Client: Which surface of the target does this antibody Fv cover?

Consultant: It covers a patch of helices and loops on a bacterial transcription-repair coupling factor, where hydrophobic side chains lie among charged and polar ones. Structures and outcomes alike come from a model's predictions and scoring, with nothing measured in a lab.

Client: Here is the target: MNQKYLTTEELSECIKYDSKTIRRKLKDTVLIEGIHYFRPFGGRKILYIWEQIEEDMFKVPAINTLMAGVH

And here is the starting Fv: VH: QVQLVQSGAEVKKPGSSVKVSCKASGGDFDTSLFSWVRQAPGQGLEYLGEVFVAYDVTNYNKKFKGRVTITADKSTSTAYMELSSLRSEDTAVYYCARDLWEEIIQGLHFAYWGQGTMVTVSS VL: DVVMTQSPLSLPVTLGQPASISCRSSQSPPGRKGNENFNWFQQRPGQSPRRLIYKASTRASGVPDRFSGSGSGTDFTLKISRVEAEDVGVYYCMQLGLYTYTFGQGTKLEIK

Structure prediction before any mutation:
Amino acid sequence: MNQKYLTTEELSECIKYDSKTIRRKLKDTVLIEGIHYFRPFGGRKILYIWEQIEEDMFKVPAINTLMAGVH
Amino acid sequence: QVQLVQSGAEVKKPGSSVKVSCKASGGDFDTSLFSWVRQAPGQGLEYLGEVFVAYDVTNYNKKFKGRVTITADKSTSTAYMELSSLRSEDTAVYYCARDLWEEIIQGLHFAYWGQGTMVTVSS
Amino acid sequence: DVVMTQSPLSLPVTLGQPASISCRSSQSPPGRKGNENFNWFQQRPGQSPRRLIYKASTRASGVPDRFSGSGSGTDFTLKISRVEAEDVGVYYCMQLGLYTYTFGQGTKLEIK
């Protein structure tokens, strides 16, 4: 996955959390509108900003440890 | 105003355990990272581990080989660190530190520190 | 394992004079912008550490502008343009890794 902007399903493949978890647990807790995602034209569609998500994932060793165990 | 208040000093015998508390006020407790760092007398800083509260996920420094357990209690806004099988070399000041998620993404780490808890291990 | 080496370990300075502290890491900080994960902390006598510089060169809130950080890759420097009495203490560099935080051994700044 080399896309700059990702749908929820595309992000799910990159970070190994299912789409339901992304929507219900990660969005608006650690994935912040205007930083990690935006709504094109202010609509209902959500696009995630992969470059920012990838950068911020390295900032918490506990999350890195969890992700390593999931693989 | 973020503040961290730790439990008081402890004197322990070798082989026992200690549990240090860190009561937090201010900021969003759920999206906080709580880390523990110790400093032996006259020595530098040593990372023990952390918990990210929202997902209850932890990371530990491998040096301690499972002797450290870090938890958080949302109902009391308190983080805990427990160190088991104490040795005299574990004599140190134990600090809790906190980071809010919004500040972590700005590049801040160990933004707020507790006052420290002296743990003395002696026979 | 990452090793952080500070130089000097003891730094006596005359009031009003500049001071410079070096930190060398055995590995670059992780991430696309490695500097994002490099930090300086100050510990005054009898106090908890406090954040001084983050992202290698950004002063934390409340840190006087006489403190500055620079560097990239594996080599980083903390400078104090004019040392004041309140600057006495131990200075630590720190690098965030994927699974740990590594502190330098510390530099004790003293007024001579």
């Amino acid at each position: 996955m080399n896309q700059k902007y990702l749908t929820t399903e595309e992000l799910s493949e990159c970070i190994k959390y299912d789409s339901k978890t992304i929507r219900r647990k990660l969005k608006d807790t650690v994935l912040i509108e205007g930083i990690h995602y935006f709504r094109p034209f202010g609509g209902r569609k959500i696009l995630y900003i992969w470059e920012q998500i990838e950068e911020d994932m390295f900032k918490v060793p506990a999350i890195n440890t969890l992700m390593a165990g999931v693989h | 105003q973020v503040q961290l208040v730790q439990s008081g000093a402890e004197v322990k015998k070798p082989g026992s355990s200690v549990k240090v508390s860190c009561k937090a006020s201010g900021g969003d407790f759920d999206t906080s990272l709580f880390s523990w760092v110790r400093q032996a007398p006259g020595q530098g800083l040593e990372y023990l581990g952390e918990v990210f509260v929202a997902y209850d996920v932890t990371n530990y420094n491998k040096k301690f080989k499972g002797r450290v357990t870090i938890t958080a209690d949302k109902s009391t806004s308190t983080a805990y660190m427990e160190l088991s099988s104490l040795r005299s070399e574990d004599t140190a000041v134990y600090y809790c530190a906190r980071d809010l998620w919004e500040e972590i993404i700005q590049g801040l780490h160990f933004a707020y520190w507790g006052q420290g808890t002296m743990v003395t291990v002696s026979s | 394992d990452v090793v952080m080496t500070q130089s000097p370990l003891s730094l006596p300075v005359t009031l009003g004079q500049p001071a410079s502290i070096s930190c060398r890491s055995s590995q670059s900080p992780p991430g696309r912008k490695g500097n994002e994960n490099f930090n300086w902390f100050q510990q005054r006598p009898g106090q908890s550490p406090r954040r001084l510089i983050y992202k290698a060169s950004t002063r934390a809130s409340g840190v006087p502008d006489r403190f500055s950080g620079s560097g990239s890759g594996t080599d980083f420097t903390l400078k104090i343009s004019r040392v004041e009495a309140e600057d006495v203490g131990v200075y630590y560099c720190m690098q965030l890794g994927l699974y740990t935080y590594t502190f330098g051994q510390g530099t004790k700044l003293e007024i001579k």

Consultant: H: and L: mark the binder's heavy and light chains, and target residues have no prefix. Numbering runs sequentially along each chain, without an antibody scheme. Each mutant is compared with the template, meaning the best design so far.

Client: What does L:G97V do in CDR-L3?

Consultant: It is expected to hurt badly. L:Gly97 only grazes Phe58 and Pro61, yet with valine the model finds no reliable placement for the Fv. The loop may need glycine's flexibility or lack room for a branched side chain.

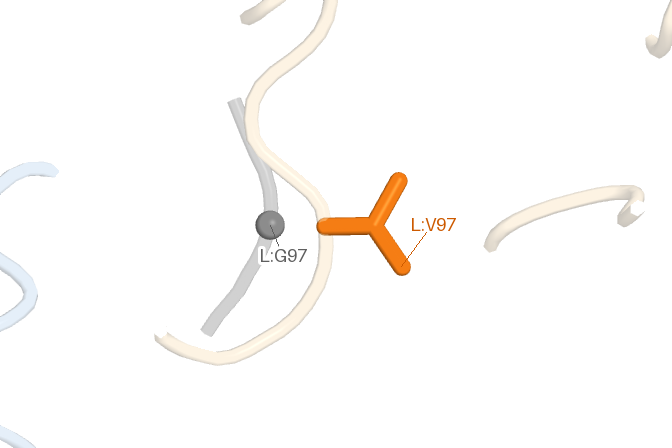
L:G97V is overlaid on the template's pose, old side chain gray and new orange, with no target residue (blue in other close-ups) near enough to draw. The close-ups each come from a single predicted structure, whose polar contacts are dashed; a bond that most other predictions lack is treated as absent in the text.

Client: And next door, L:L98R?

Consultant: That is predicted to be harmless but no better, so the template stays. Arginine keeps leucine's contact with Phe58 and its backbone hydrogen bond to Asn64. It also rests against Asn64, to no evident benefit.

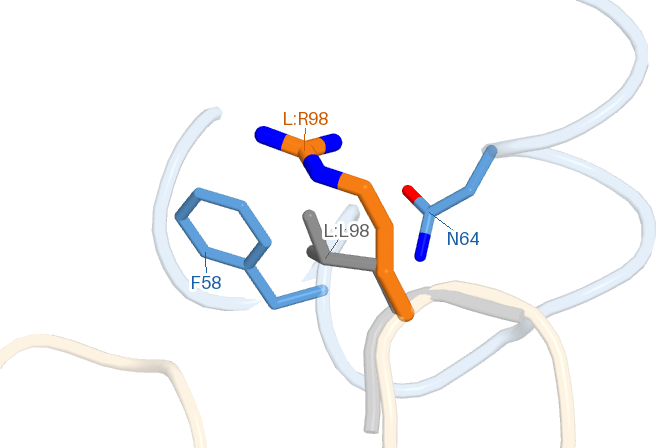
L:L98R is shown with target residues Phe58 and Asn64.

Client: How about H:N59W in CDR-H2?

Consultant: This mutant is less likely to bind, by the model. H:Asn59 lies against Pro61 and Ala62 and hydrogen-bonds to Thr65, whereas tryptophan leaves the pose uncertain. Its double ring is probably too bulky here.

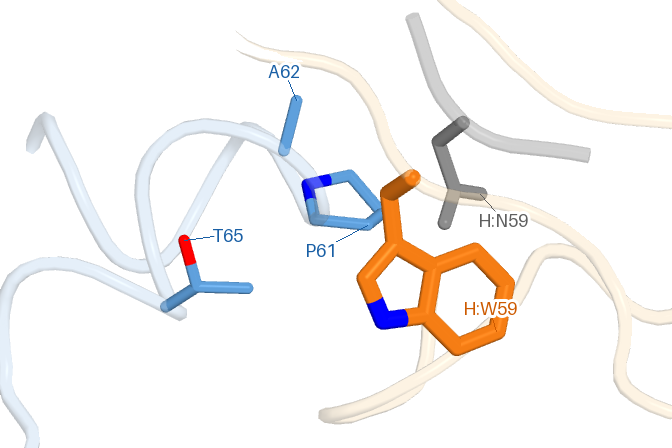
H:N59W appears beside the target's Pro61, Ala62 and Thr65.

Client: What if H:F52M in CDR-H2 is paired with L:N37Q in CDR-L1?

Consultant: The pair is inferior by the score. In the template, H:Phe52 presses on Val30 and Ile63, while L:Asn37 just brushes Lys59. The mutant has no dependable pose. Losing the ring is a plausible cause, but the two mutations cannot be separated.

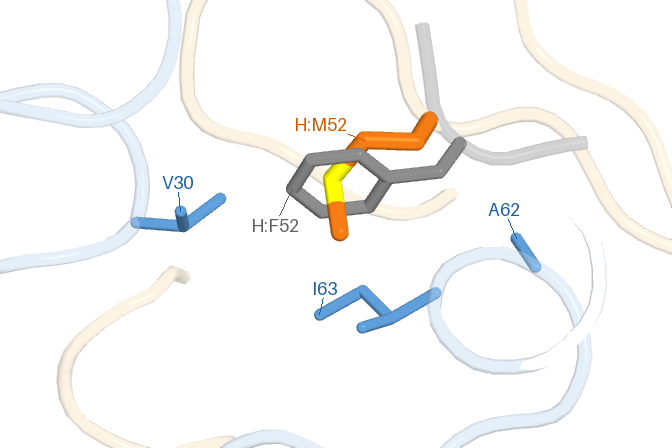
H:F52M is drawn with Val30, Ala62 and Ile63 of the target.

Client: What happens with H:E50V, at the start of CDR-H2?

Consultant: It is predicted to be neutral and is not kept. H:Glu50 contacts Pro61 and Ala62 and hydrogen-bonds to the Ala62 backbone, while valine retains only Pro61. Nearby, H:Tyr55 gains a hydrogen bond to the Lys25 backbone, and H:Val57 trades Ala62 and Leu66 for Ile63. These shifts may offset the loss.

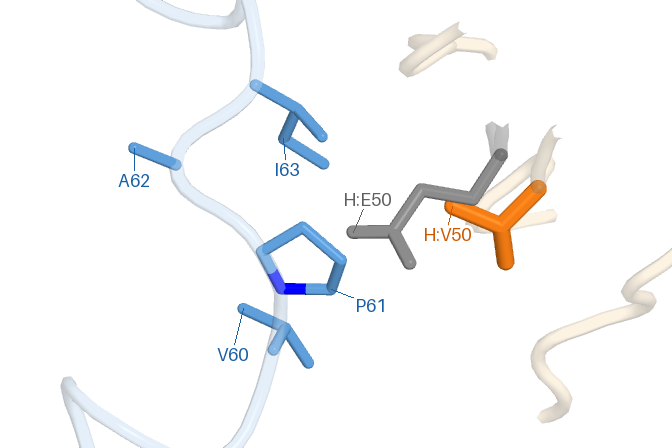
H:E50V is shown with the target stretch from Val60 to Ile63.

Client: And H:F52Y?

Consultant: It is predicted to destabilize the complex. Tyrosine adds just a hydroxyl to the ring that meets Val30 and Ile63, yet the model can no longer place the Fv with confidence. Burying a polar group among those hydrophobic side chains is probably costly.

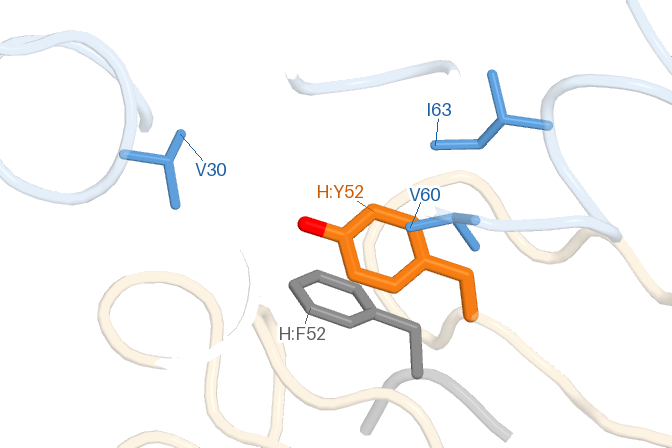
H:F52Y appears with target residues Val30, Val60 and Ile63.

Client: How do H:T58Y in CDR-H2 and L:L96P in CDR-L3 fare together?

Consultant: They are expected to hurt. H:Thr58 hardly reaches Ala62 and Thr65, whereas L:Leu96 sits against Lys59 and Pro61. No convincing pose emerges for the mutant. Proline could remove that packing and distort the loop, though the bulky tyrosine may also be responsible.

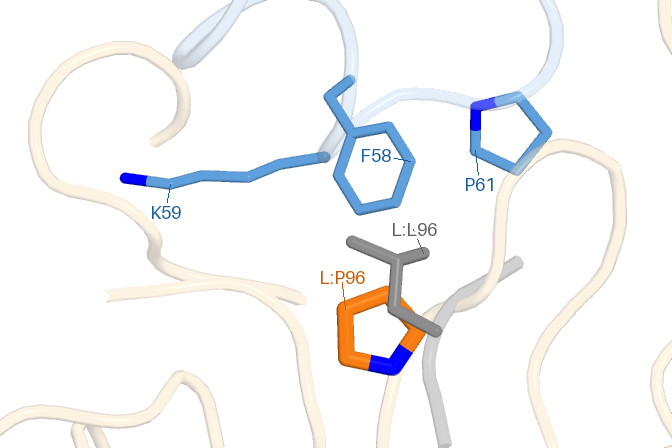
L:L96P is drawn beside the target's Phe58, Lys59 and Pro61.

Client: What about H:A54I in CDR-H2 together with L:L98R?

Consultant: This mutant is superior by the score and becomes the template, carrying both mutations. H:Ala54 has no consistent target contact, but the longer isoleucine reaches Thr29. L:Arg98 keeps the backbone hydrogen bond to Asn64 and leans on that residue instead of Phe58. Since L:L98R alone makes little difference, the isoleucine's added packing is the likelier source of the gain.

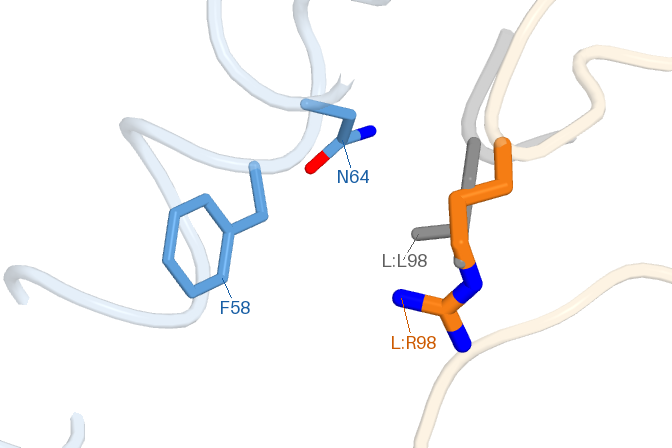
L:L98R in the double mutant is shown with the target's Phe58 and Asn64.

Client: And H:E50D with L:Y99F in CDR-L3?

Consultant: The combination is predicted to be harmful. The shorter aspartate loses the hydrogen bond to the Ala62 backbone and only skims Pro61 and Ala62. L:Phe99 retains tyrosine's contacts with Asn64, Thr65 and Ala68. Meanwhile, H:Tyr55 leaves Tyr17 and Ile63 and hydrogen-bonds to Thr29. Given that valine is tolerated at H:50, a charge left without its partner may matter more than the lost bond, but neither mutation is isolated.

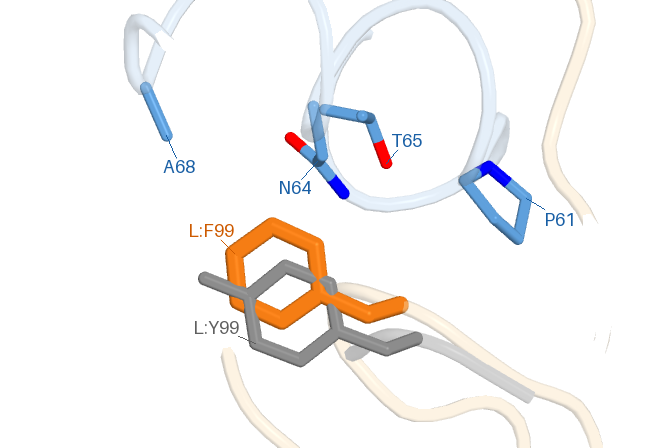
L:Y99F appears with target residues Pro61, Asn64, Thr65 and Ala68.

Client: What does H:W101S do in CDR-H3?

Consultant: The mutant is far less likely to bind, by the model. H:Trp101 lies against Val30, Asp56 and Met57 and hydrogen-bonds to the Val30 backbone, bridging a target loop and a helix. Serine is presumably too small to do so, and the pose becomes unreliable.

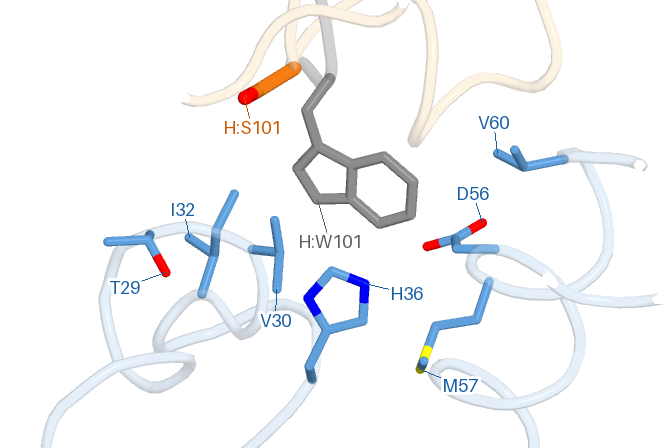
H:W101S is overlaid on the template's pose, among target residues including Val30, Asp56 and Met57.

Client: How about L:R98P?

Consultant: It is predicted to be harmless, with no gain, so arginine stays. Proline gives up the packing against Asn64 but preserves the backbone hydrogen bond to it. Leucine, arginine and proline all make that bond, suggesting that the main chain matters more here than the side chain.

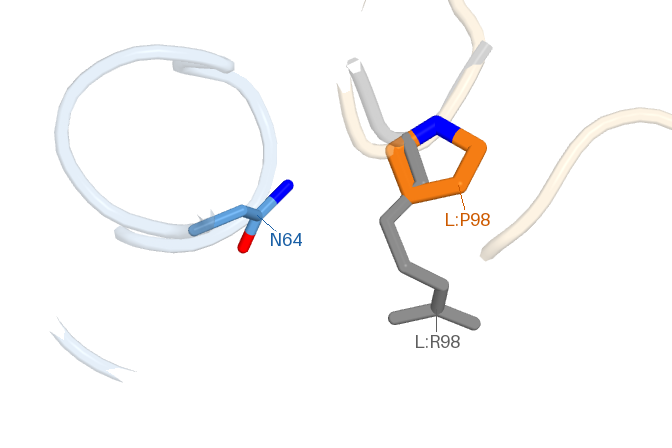
L:R98P is shown next to the target's Asn64.

Client: And H:L33G in CDR-H1 with L:Y101F in CDR-L3?

Consultant: The pair is about level by the score and is not carried forward. Glycine loses leucine's contact with Val60, while L:Phe101 still meets Pro61 without the hydroxyl. L:Arg32 also loses its salt bridge to Glu51. These lost interactions seem dispensable, at least in this combination.

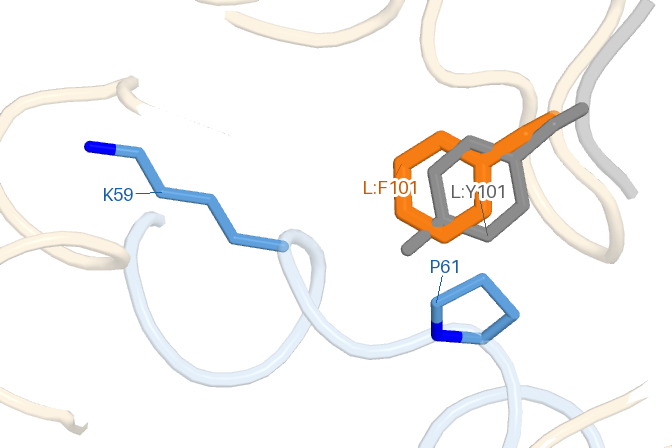
L:Y101F is drawn with target residues Lys59 and Pro61.

Client: What is the effect of L:Y99S?

Consultant: It is expected to hurt. Tyrosine spreads across Asn64, Thr65 and Ala68, whereas serine merely grazes Pro61. Both have a hydroxyl, so the ring's broad surface is probably what is missed.

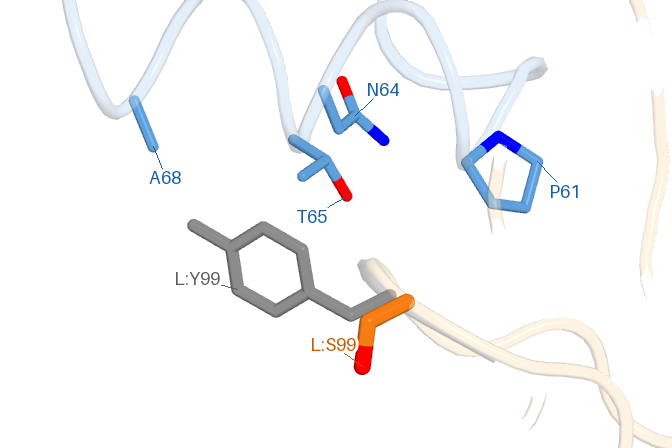
L:Y99S appears beside the target's Pro61, Asn64, Thr65 and Ala68.

Client: And the charge reversal H:E50K?

Consultant: It is predicted to destabilize the complex severely. Glutamate's contacts with Pro61 and Ala62 give way to an unsettled pose. Uncharged valine is tolerated, so losing the acid cannot be the whole explanation. More likely, a long, positive side chain fits poorly against this stretch of backbone.

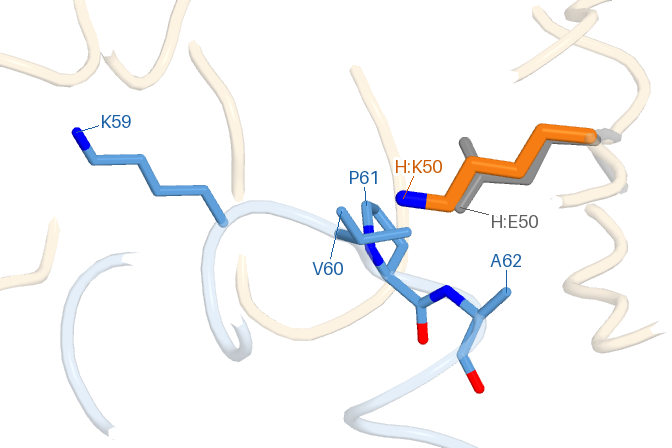
H:E50K is overlaid on the template's pose, with target residues Lys59 to Ala62.

Client: What about H:Y55F in CDR-H2?

Consultant: It is predicted to be helpful and joins the template. H:Tyr55 sits among Tyr17, Leu26, Val30, Met57 and Ile63. Phenylalanine keeps Tyr17, Leu26 and Ile63, and its backbone gains a hydrogen bond to Tyr17. This largely hydrophobic site may prefer a ring without a hydroxyl. The gain comes even though L:Glu36 loses a salt bridge to Lys59 and L:Arg32 its packing against Glu51.

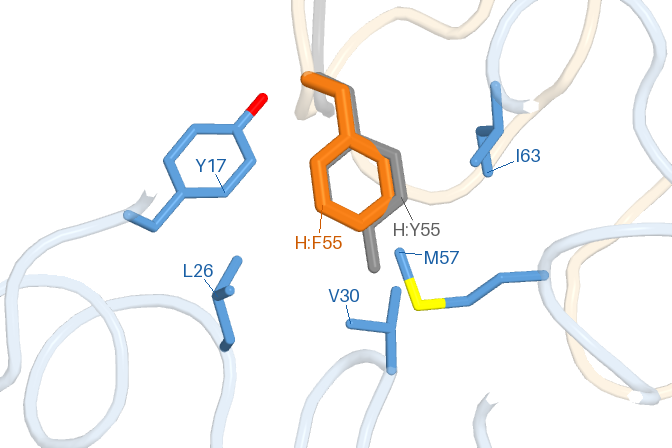
H:Y55F is shown among the target's Tyr17, Leu26, Val30, Met57 and Ile63.

Client: And H:V57K, in the same loop?

Consultant: It is predicted to stabilize the complex and is kept. Valine contacts Ala62 and Leu66, while lysine contacts Ala62 and Ile63. H:Ile54 now reaches Leu26 and H:Phe55 reaches Leu66, although H:Asn59 loses its hydrogen bond to Thr65, and L:Arg98 and L:Tyr99 stop packing against Asn64. No new salt bridge appears, so the benefit may come from lysine's hydrocarbon stem and a better seated loop.

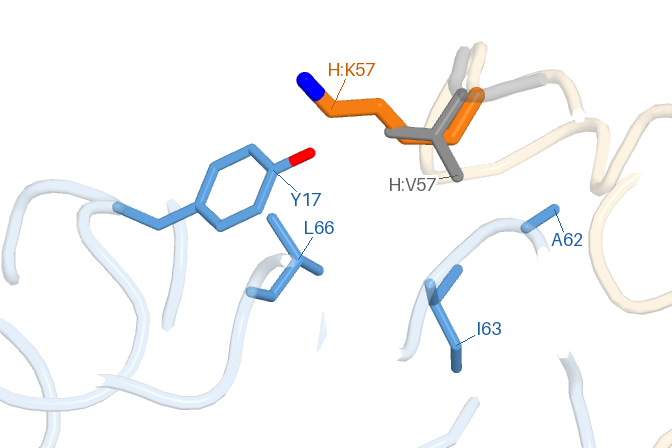
H:V57K is drawn with target residues Tyr17, Ala62, Ile63 and Leu66.

Client: Which design is best overall?

Consultant: The one carrying H:A54I, H:Y55F, H:V57K and L:L98R. It is far superior to the start by the score, though its predicted interface is only moderately confident. Its sequence is: VH: QVQLVQSGAEVKKPGSSVKVSCKASGGDFDTSLFSWVRQAPGQGLEYLGEVFVIFDKTNYNKKFKGRVTITADKSTSTAYMELSSLRSEDTAVYYCARDLWEEIIQGLHFAYWGQGTMVTVSS VL: DVVMTQSPLSLPVTLGQPASISCRSSQSPPGRKGNENFNWFQQRPGQSPRRLIYKASTRASGVPDRFSGSGSGTDFTLKISRVEAEDVGVYYCMQLGRYTYTFGQGTKLEIK

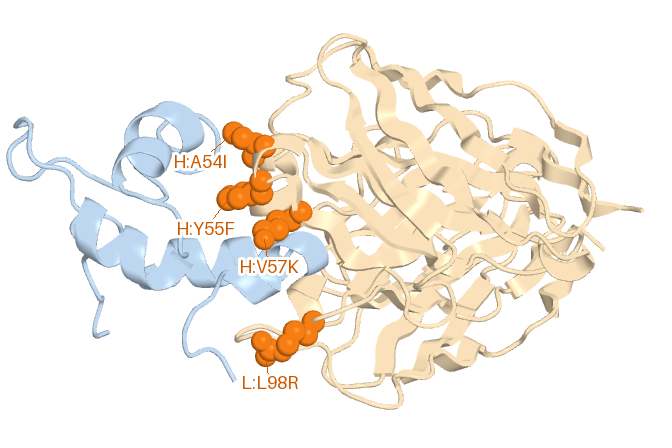
The whole final complex has the target in pale blue, the binder in pale orange and the side chains that differ from the start as orange spheres.

Client: So what does this target want from a binder?

Consultant: The predictions favor hydrophobic packing from CDR-H2 and CDR-H3. That means tryptophan at H:101 against Val30 and Asp56, and phenylalanine over tyrosine at both H:52 and H:55, around Ile63. They also favor isoleucine at H:54, reaching Leu26 and Thr29, lysine at H:57 along Ala62 and Ile63, and a compact residue such as asparagine at H:59. In CDR-L3, they prefer glycine at L:97 and a ring at L:99, although that ring makes no steady contact in the final model. L:98 accepts varied side chains while its backbone bonds to Asn64.

They argue most strongly against shrinking H:Trp101, putting lysine at H:50 or putting valine at L:97. A bulky ring at H:59 is also disfavored, as, less certainly, is proline at L:96.